The target is Migration and invasion enhancer 1.

Target sequence: MSQREELNQKPHVDIEYCNVCNSKPQCLELAGLIREQIPEAEVVCRTGRRGSFEVQINDTLVHSKLSSLAFPRYEEVVQNVRNARDGLPVNKVTEQPITDCVVQ

Starting binder sequence: GKIKKIIFFIIEAENGKYYAEGSETESKNPDKEKYKIKDIKKENYKEESRRFLEKKGFKIKSIRKQFSDVVFIVEQ

Predicted starting complex, target first:
């Protein structure tokens, strides 16, 4: 079952980003990581809505910055692309954690 | 108090001026202009966003800086 699915999957990854927010470098970095680890994946960075960074894998939305107000954990996006390649379920990515700068 | 997550990011307008736009995370459509800080300098917008929220009566609990974004956890 899973072996057959692994043999025939070419993931399509669509990343909508906000050009005016200067988010293109983040898209290119994520696309580069995906291509490096899953060479057969087709990855597209496209400009879109203000404040966006929306990651779709095979038409499944796995991350929305418009909803979460955070960039995704890149390693979880890459794992989801690998899952899609292998015919496994893709899951929502967790947001990057809040770090530093705690104010009281 | 109610806890909120508010994001600000900088936008360059067509006239070459900058503004910071902020929105709350609880919205299903967070593209609203709920918070807007006009005529800012690109290097200052994170501090301007903090000051803006403090003037609105928010108590800043934490700040996340992520590339060109700043996200505040606040209590009102």
């Amino acid at each position: 079952m899973s072996q057959r699915e692994e043999l025939n999957q070419k993931p399509h990854v669509d990343i909508e980003y906000c050009n005016v927010c200067n988010s293109k470098p983040q898209c290119l970095e994520l696309a580069g990581l995906i291509r490096e680890q899953i060479p057969e994946a087709e990855v597209v960075c496209r400009t879109g809505r203000r404040g966006s960074f929306e990651v779709q894998i095979n038409d499944t939305l796995v991350h929305s910055k418009l909803s979460s107000l955070a960039f995704p954990r890149y390693e979880e996006v890459v794992q989801n692309v690998r899952n899609a390649r292998d015919g496994l379920p893709v899951n929502k990515v967790t947001e990057q954690p809040i770090t530093d700068c705690v104010v009281q | 108090g109610k806890i909120k997550k508010i994001i600000f990011f900088i936008i360059e307008a067509e006239n070459g001026k900058y503004y910071a736009e902020g929105s709350e995370t609880e919205s299903k459509n967070p593209d609203k202009e709920k918070y807007k800080i006009k005529d800012i300098k690109k290097e200052n917008y994170k501090e301007e966003s903090r000051r803006f929220l403090e003037k609105k009566g928010f108590k800043i609990k934490s700040i996340r800086k992520q590339f060109s974004d700043v996200v505040f956890i606040v209590e009102q």

The complexes of binder and target are models, and every binding outcome is predicted from them rather than measured.

The first mutant carries E21D, in strand 2 of the binder, where E21 forms a salt bridge with target R50. Predicted binding is about the same as for the starting design, which remains the parent. D21 makes the same salt bridge. Aspartate keeps the negative charge on a side chain one methylene shorter, and the long, flexible target arginine can probably accommodate the difference.

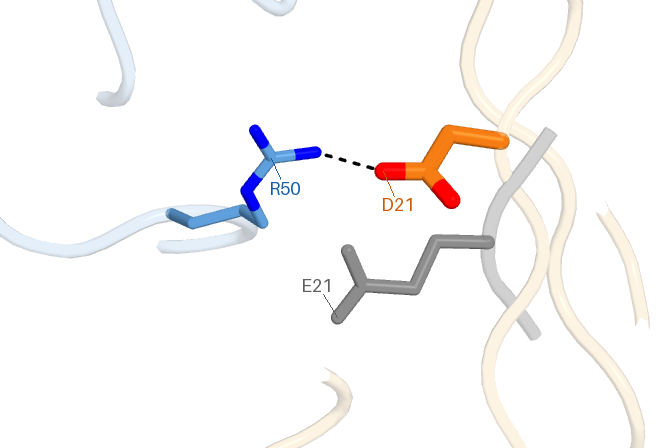
Binder replacement E21D beside target R50, with the old side chain in gray, the new one in orange and the target residue in blue. In every panel, a dashed line is a polar contact in that particular model; some don't hold up in repeat predictions, and the text doesn't count them.

In strand 1, I7G removes a side chain that rests against target L69. The replacement is predicted to improve binding, and this mutant becomes the parent. G7 only grazes target L69. Elsewhere, binder D69 comes to lie against target F71, binder K32 now sits near the like-charged target R50, and binder I63 loses its main-chain hydrogen bond with target C101. These contacts do not readily explain the gain, though removing a branched side chain may let the binder settle differently around target L69.

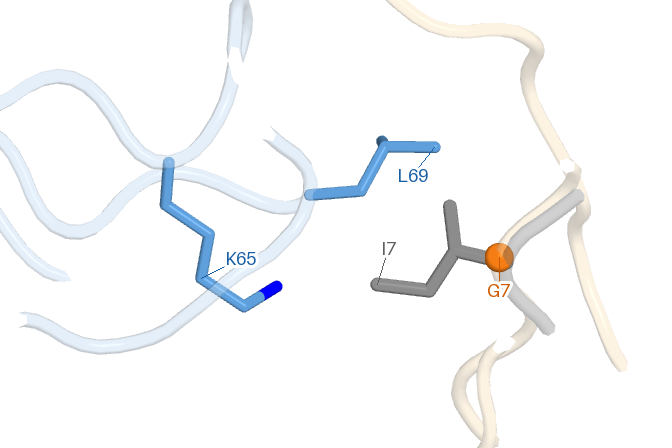
Binder replacement I7G with target K65 and L69.

F67M changes a binder loop residue whose ring lies against target Q26 and F71. The model predicts impaired binding, so F67 stays. M67 still reaches target Q26 but loses the contact with target F71. Methionine is hydrophobic and of similar size, which suggests that this site prefers a flat, rigid ring able to meet another aromatic side chain.

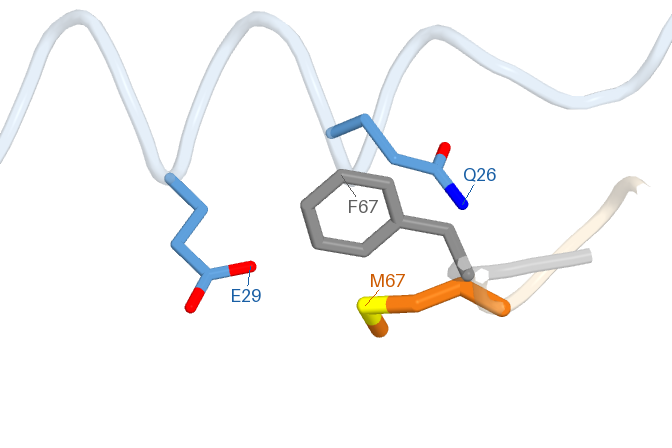
Binder replacement F67M with target Q26 and E29, the old binder superimposed on the new pose.

The next mutant has I63V in strand 4, where the parent's isoleucine makes only glancing contact with target I98, D100 and C101. Binding is predicted to be essentially unchanged, and the parent is kept. V63 brushes the same residues. With so little engagement, the extra carbon of isoleucine probably contributes little.

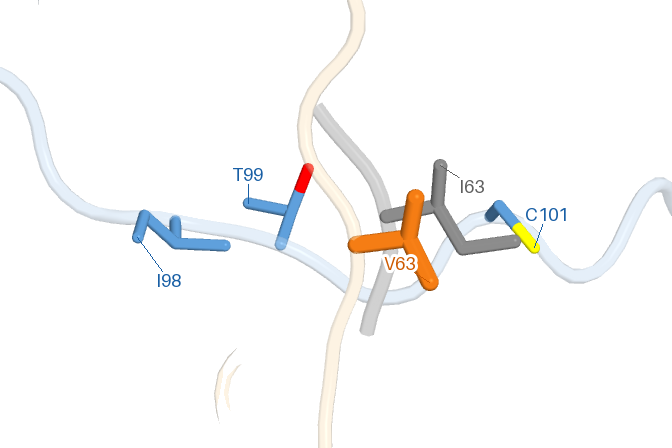
Binder replacement I63V with target I98, T99 and C101.

The binder's own R50, in helix 1, has no consistent contact with the target, and R50W exchanges it for a large aromatic residue. This leaves predicted binding about where it was, and the replacement is not carried forward. W50 does reach target V103. That hydrophobic contact may be too peripheral to matter, a reminder that an added contact need not make a better design.

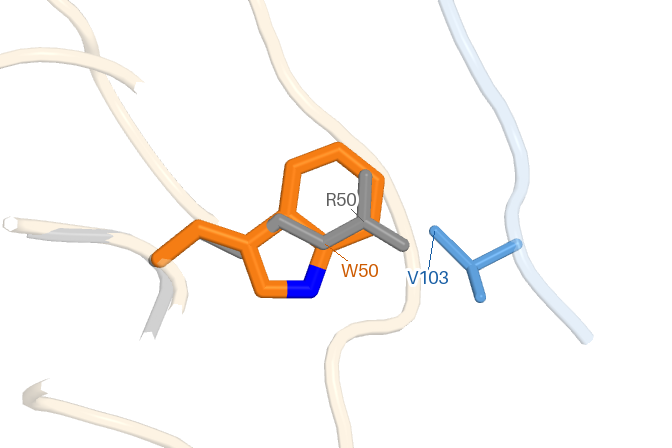
Binder replacement R50W with target V103.

Back in strand 4, I63D puts a negative charge in place of the isoleucine that skims target I98, D100 and C101. No appreciable change in binding is predicted, so I63 remains. D63 makes no lasting contact with the target. Since both valine and aspartate are tolerated, the side chain at this position appears to do little for the interface in this parent.

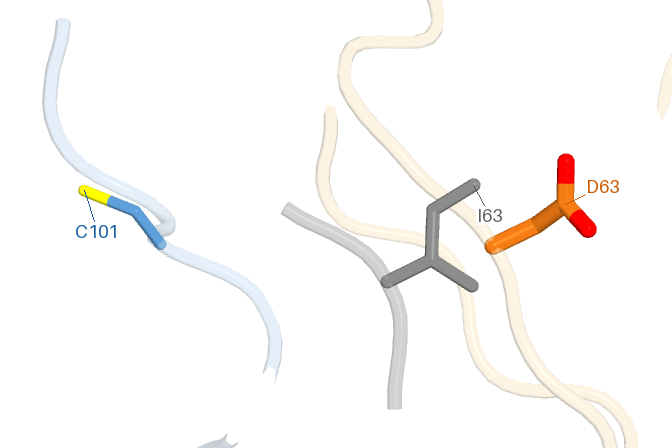
Binder replacement I63D with target C101.

One mutant combines K42Y and R64Y. Binder K42 is a loop residue with no regular target partner, while R64, in strand 4, hydrogen-bonds to the backbone of target Q96 and leans on target I98. The pair is predicted to be neutral for binding, and neither replacement is kept. Y42 does not engage the target either, and Y64 retains the contact with target I98 without the hydrogen bond. Covering that isoleucine may be the more useful job of position 64, one that either a ring or the aliphatic stem of arginine can do, although the effects of the two replacements cannot be separated.

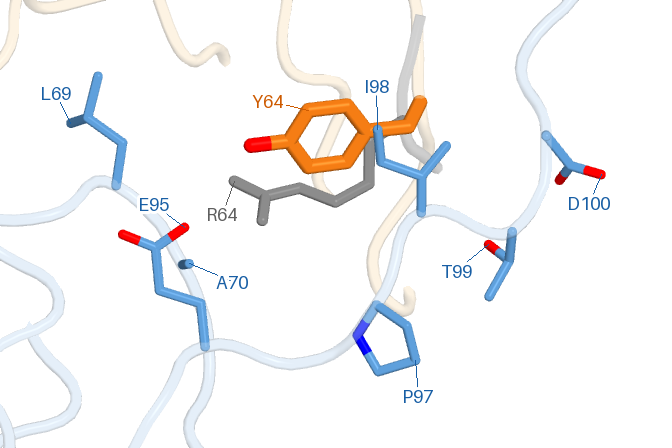
Binder replacement R64Y with target L69, A70, E95 and the stretch from P97 to D100.

E24L and K61M together exchange two charged binder residues for hydrophobic ones. E24, in strand 2, lightly contacts target L69, and K61, in strand 4, just reaches target C101. The mutant is predicted to bind less well and is set aside. L24 remains at the fringe of target L69, M61 has no persistent target contact, and binder K32 is no longer close to target R50. The contacts offer no clear cause, since separating like charges would ordinarily help. Possibly one or both replacements expose nonpolar surface to water without burying any against the target.

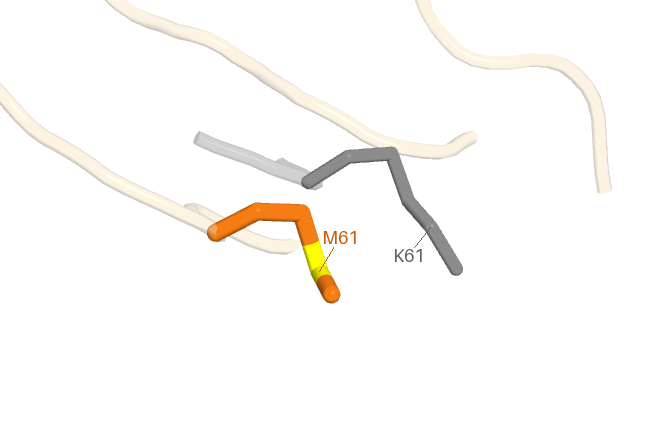
Binder replacement K61M, with no target residue near enough to be drawn.

K32F is paired with R50M in the next mutant. Binder K32 sits in a loop with its positive charge near target R50, and binder R50 still has no stable partner across the interface. Together they are predicted to improve binding, and both join I7G in the parent. F32 lies against target R50, while M50 faintly contacts target V103. Binder I63 also gains contact with target V103, whereas binder Y19 loses its hydrogen bond to target R50 and binder D69 no longer rests on target F71. A plausible reason for the gain is that charge repulsion gives way to an aromatic ring, which can interact favorably with arginine's flat, cationic group. This mutant alone cannot assign the credit to either replacement.

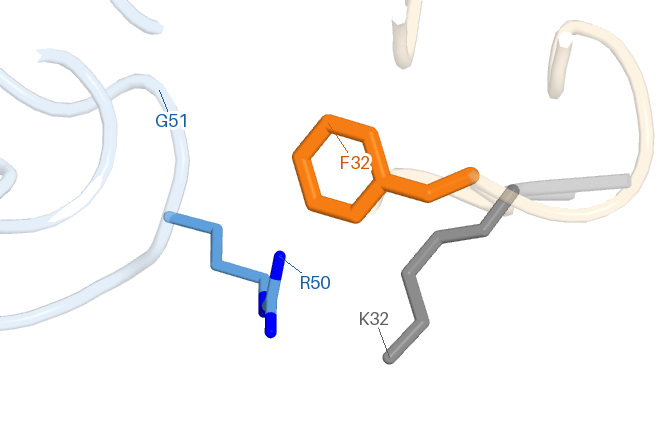
Binder replacement K32F with target R50 and G51.

Another double mutant carries S62R and D69A. In the parent, S62 of strand 4 sits against target D100, and D69 of strand 5 forms a salt bridge with target K65. The combination is predicted to impair binding, so the parent stands. R62 contacts target I98 instead, and A69 only skims target K65 and F71. Around them, binder T25 gains a hydrogen bond to the backbone of target S67, binder V71 meets target L69, binder I63 shifts from target V103 to V102, and binder Q66 loses contact with target A70. Loss of the salt bridge is a likely cost, but S62R and the wider rearrangement may also contribute.

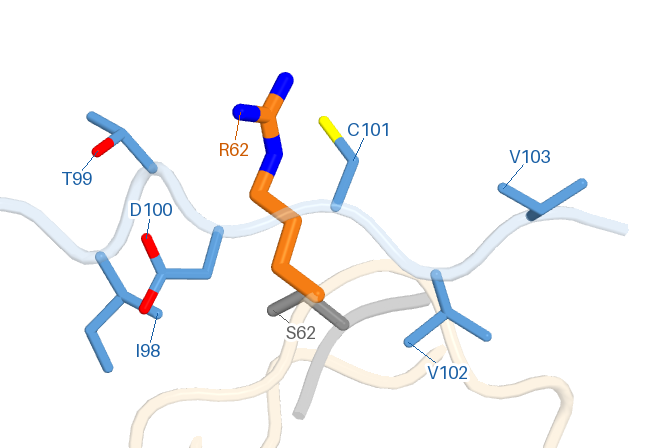
Binder replacement S62R with the target stretch from I98 to V103.

S27V alters a binder loop residue that is only marginally in contact with target L66. Predicted binding holds about level, and S27 is retained. V27 finds no consistent partner, while binder T25 gains contact with target S68 and binder I63 loses it with target V103. The valine seems poorly placed to use its hydrophobic surface against the nearby leucine.

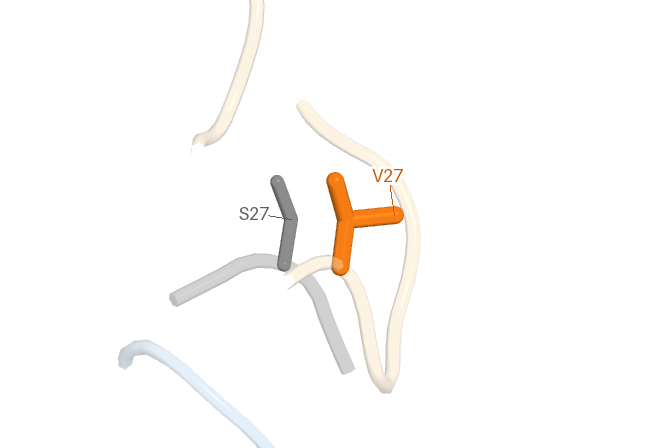
Binder replacement S27V, with no target residue within drawing distance.

With F67G, the binder loop position that lies against target Q26 and F71 becomes glycine. This is predicted to impair binding severely, and the parent keeps F67. G67 has just a trace of contact with target Q26 and no longer meets target F71. Taken with F67M, the result suggests that methionine supplies part of the packing that the ring provides and glycine almost none. Added loop flexibility may increase the penalty.

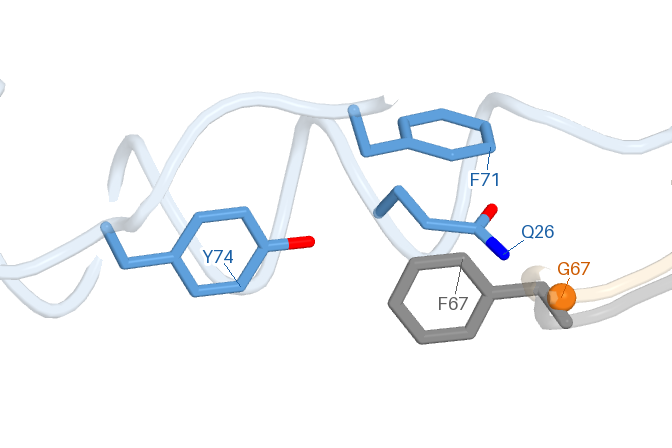
Binder replacement F67G with target Q26, F71 and Y74.

T25A trims a binder loop threonine that rests on target L69. Improved binding is predicted, and the replacement is added to the parent. A25 preserves the contact with target L69, neighboring binder E26 gains a hydrogen bond to target S67, and binder Y19 recovers its hydrogen bond to target R50. A methyl group appears sufficient against the leucine, and the smaller residue may allow the binder loop to fit the target loop more closely.

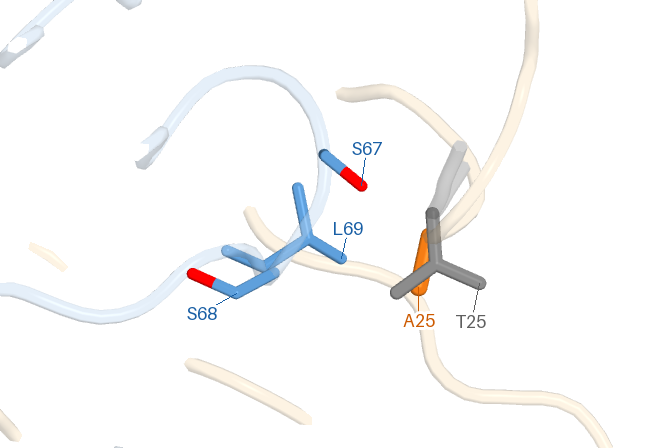
Binder replacement T25A with target S67, S68 and L69.

F32E places an acidic residue in the binder loop where phenylalanine lies against target R50. The replacement is predicted to impair binding and is dropped. Although its charge complements the arginine, E32 forms no salt bridge or other sustained target contact. The ring probably offers a broad surface that a mobile, well-solvated glutamate cannot replace. This single change supports a contribution from F32 itself, while leaving the role of binder M50 open.

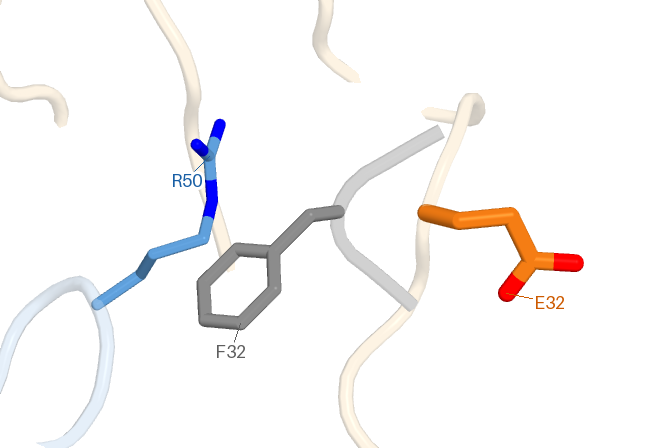
Binder replacement F32E with target R50.

In the loop after strand 2, E26T replaces a glutamate that makes a main-chain hydrogen bond with target S67 along with further hydrogen bonding to that residue. The prediction shows little difference in binding, so E26 stays. T26 pairs its backbone with that of target L66 instead. Binder P30 also meets target L66, binder R64 forms a salt bridge with target D100, and binder S68 hydrogen-bonds to the backbone of target C21. These new interactions may compensate for those given up at target S67.

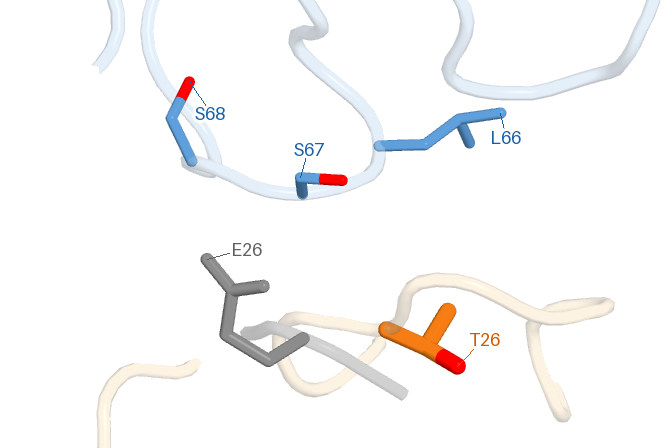
Binder replacement E26T with target L66, S67 and S68.

I10K introduces a positive charge into strand 1, where binder I10 only brushes target V20 and C21. It is predicted to improve binding, making this mutant the parent. K10 has the same faint contact with both residues, so the contacts do not account for the gain. An indirect effect on the binder's strand or surface charge is possible.

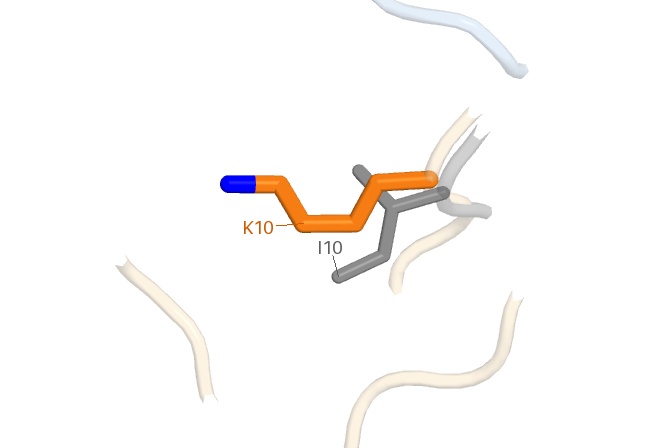
Binder replacement I10K, with no target residue close enough to show.

The best design overall carries I7G, I10K, T25A, K32F and R50M. Its interface is modeled with confidence, and it is predicted to bind far better than the starting design.

Final binder sequence: GKIKKIGFFKIEAENGKYYAEGSEAESKNPDFEKYKIKDIKKENYKEESMRFLEKKGFKIKSIRKQFSDVVFIVEQ

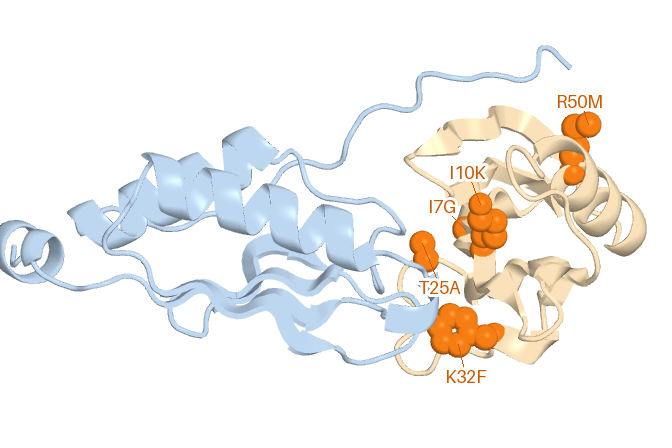
The whole final complex, with the target in pale blue, the binder in pale orange and the side chains that differ from the start as orange spheres.

Against this target, the predictions most clearly favor aromatic side chains at two binder loop positions: F67 against target Q26 and F71, and F32 against target R50. Near target L69 they favor small residues, glycine at binder position 7 and alanine at 25. They also favor lysine over isoleucine at 10, for no evident reason at the interface. An acidic residue at binder position 69, opposite target K65, looks worth keeping, although the evidence comes from a double mutant. At binder position 21, either glutamate or aspartate can pair with target R50.

The rest of the modeled interface includes positions that are never varied, so their individual importance is unknown. Binder F9 lies against target C21, R50 and G51, and binder I11, V71 and I73 give hydrophobic cover to target V20, L69 and I98, respectively. Binder K5 forms a salt bridge with target E95, and binder Q66 hydrogen-bonds to target Q96 and the backbone of target F71. Binder positions 26, 63 and 64 also contact the target but tolerate the replacements tried.

The predictions argue against giving up the ring at binder position 67, above all for glycine, and against exchanging the ring at 32 for a charge, even a complementary one. More tentatively, they disfavor trading charged residues for hydrophobic ones at marginal positions such as 24 and 61, where the new side chains find little target surface to cover.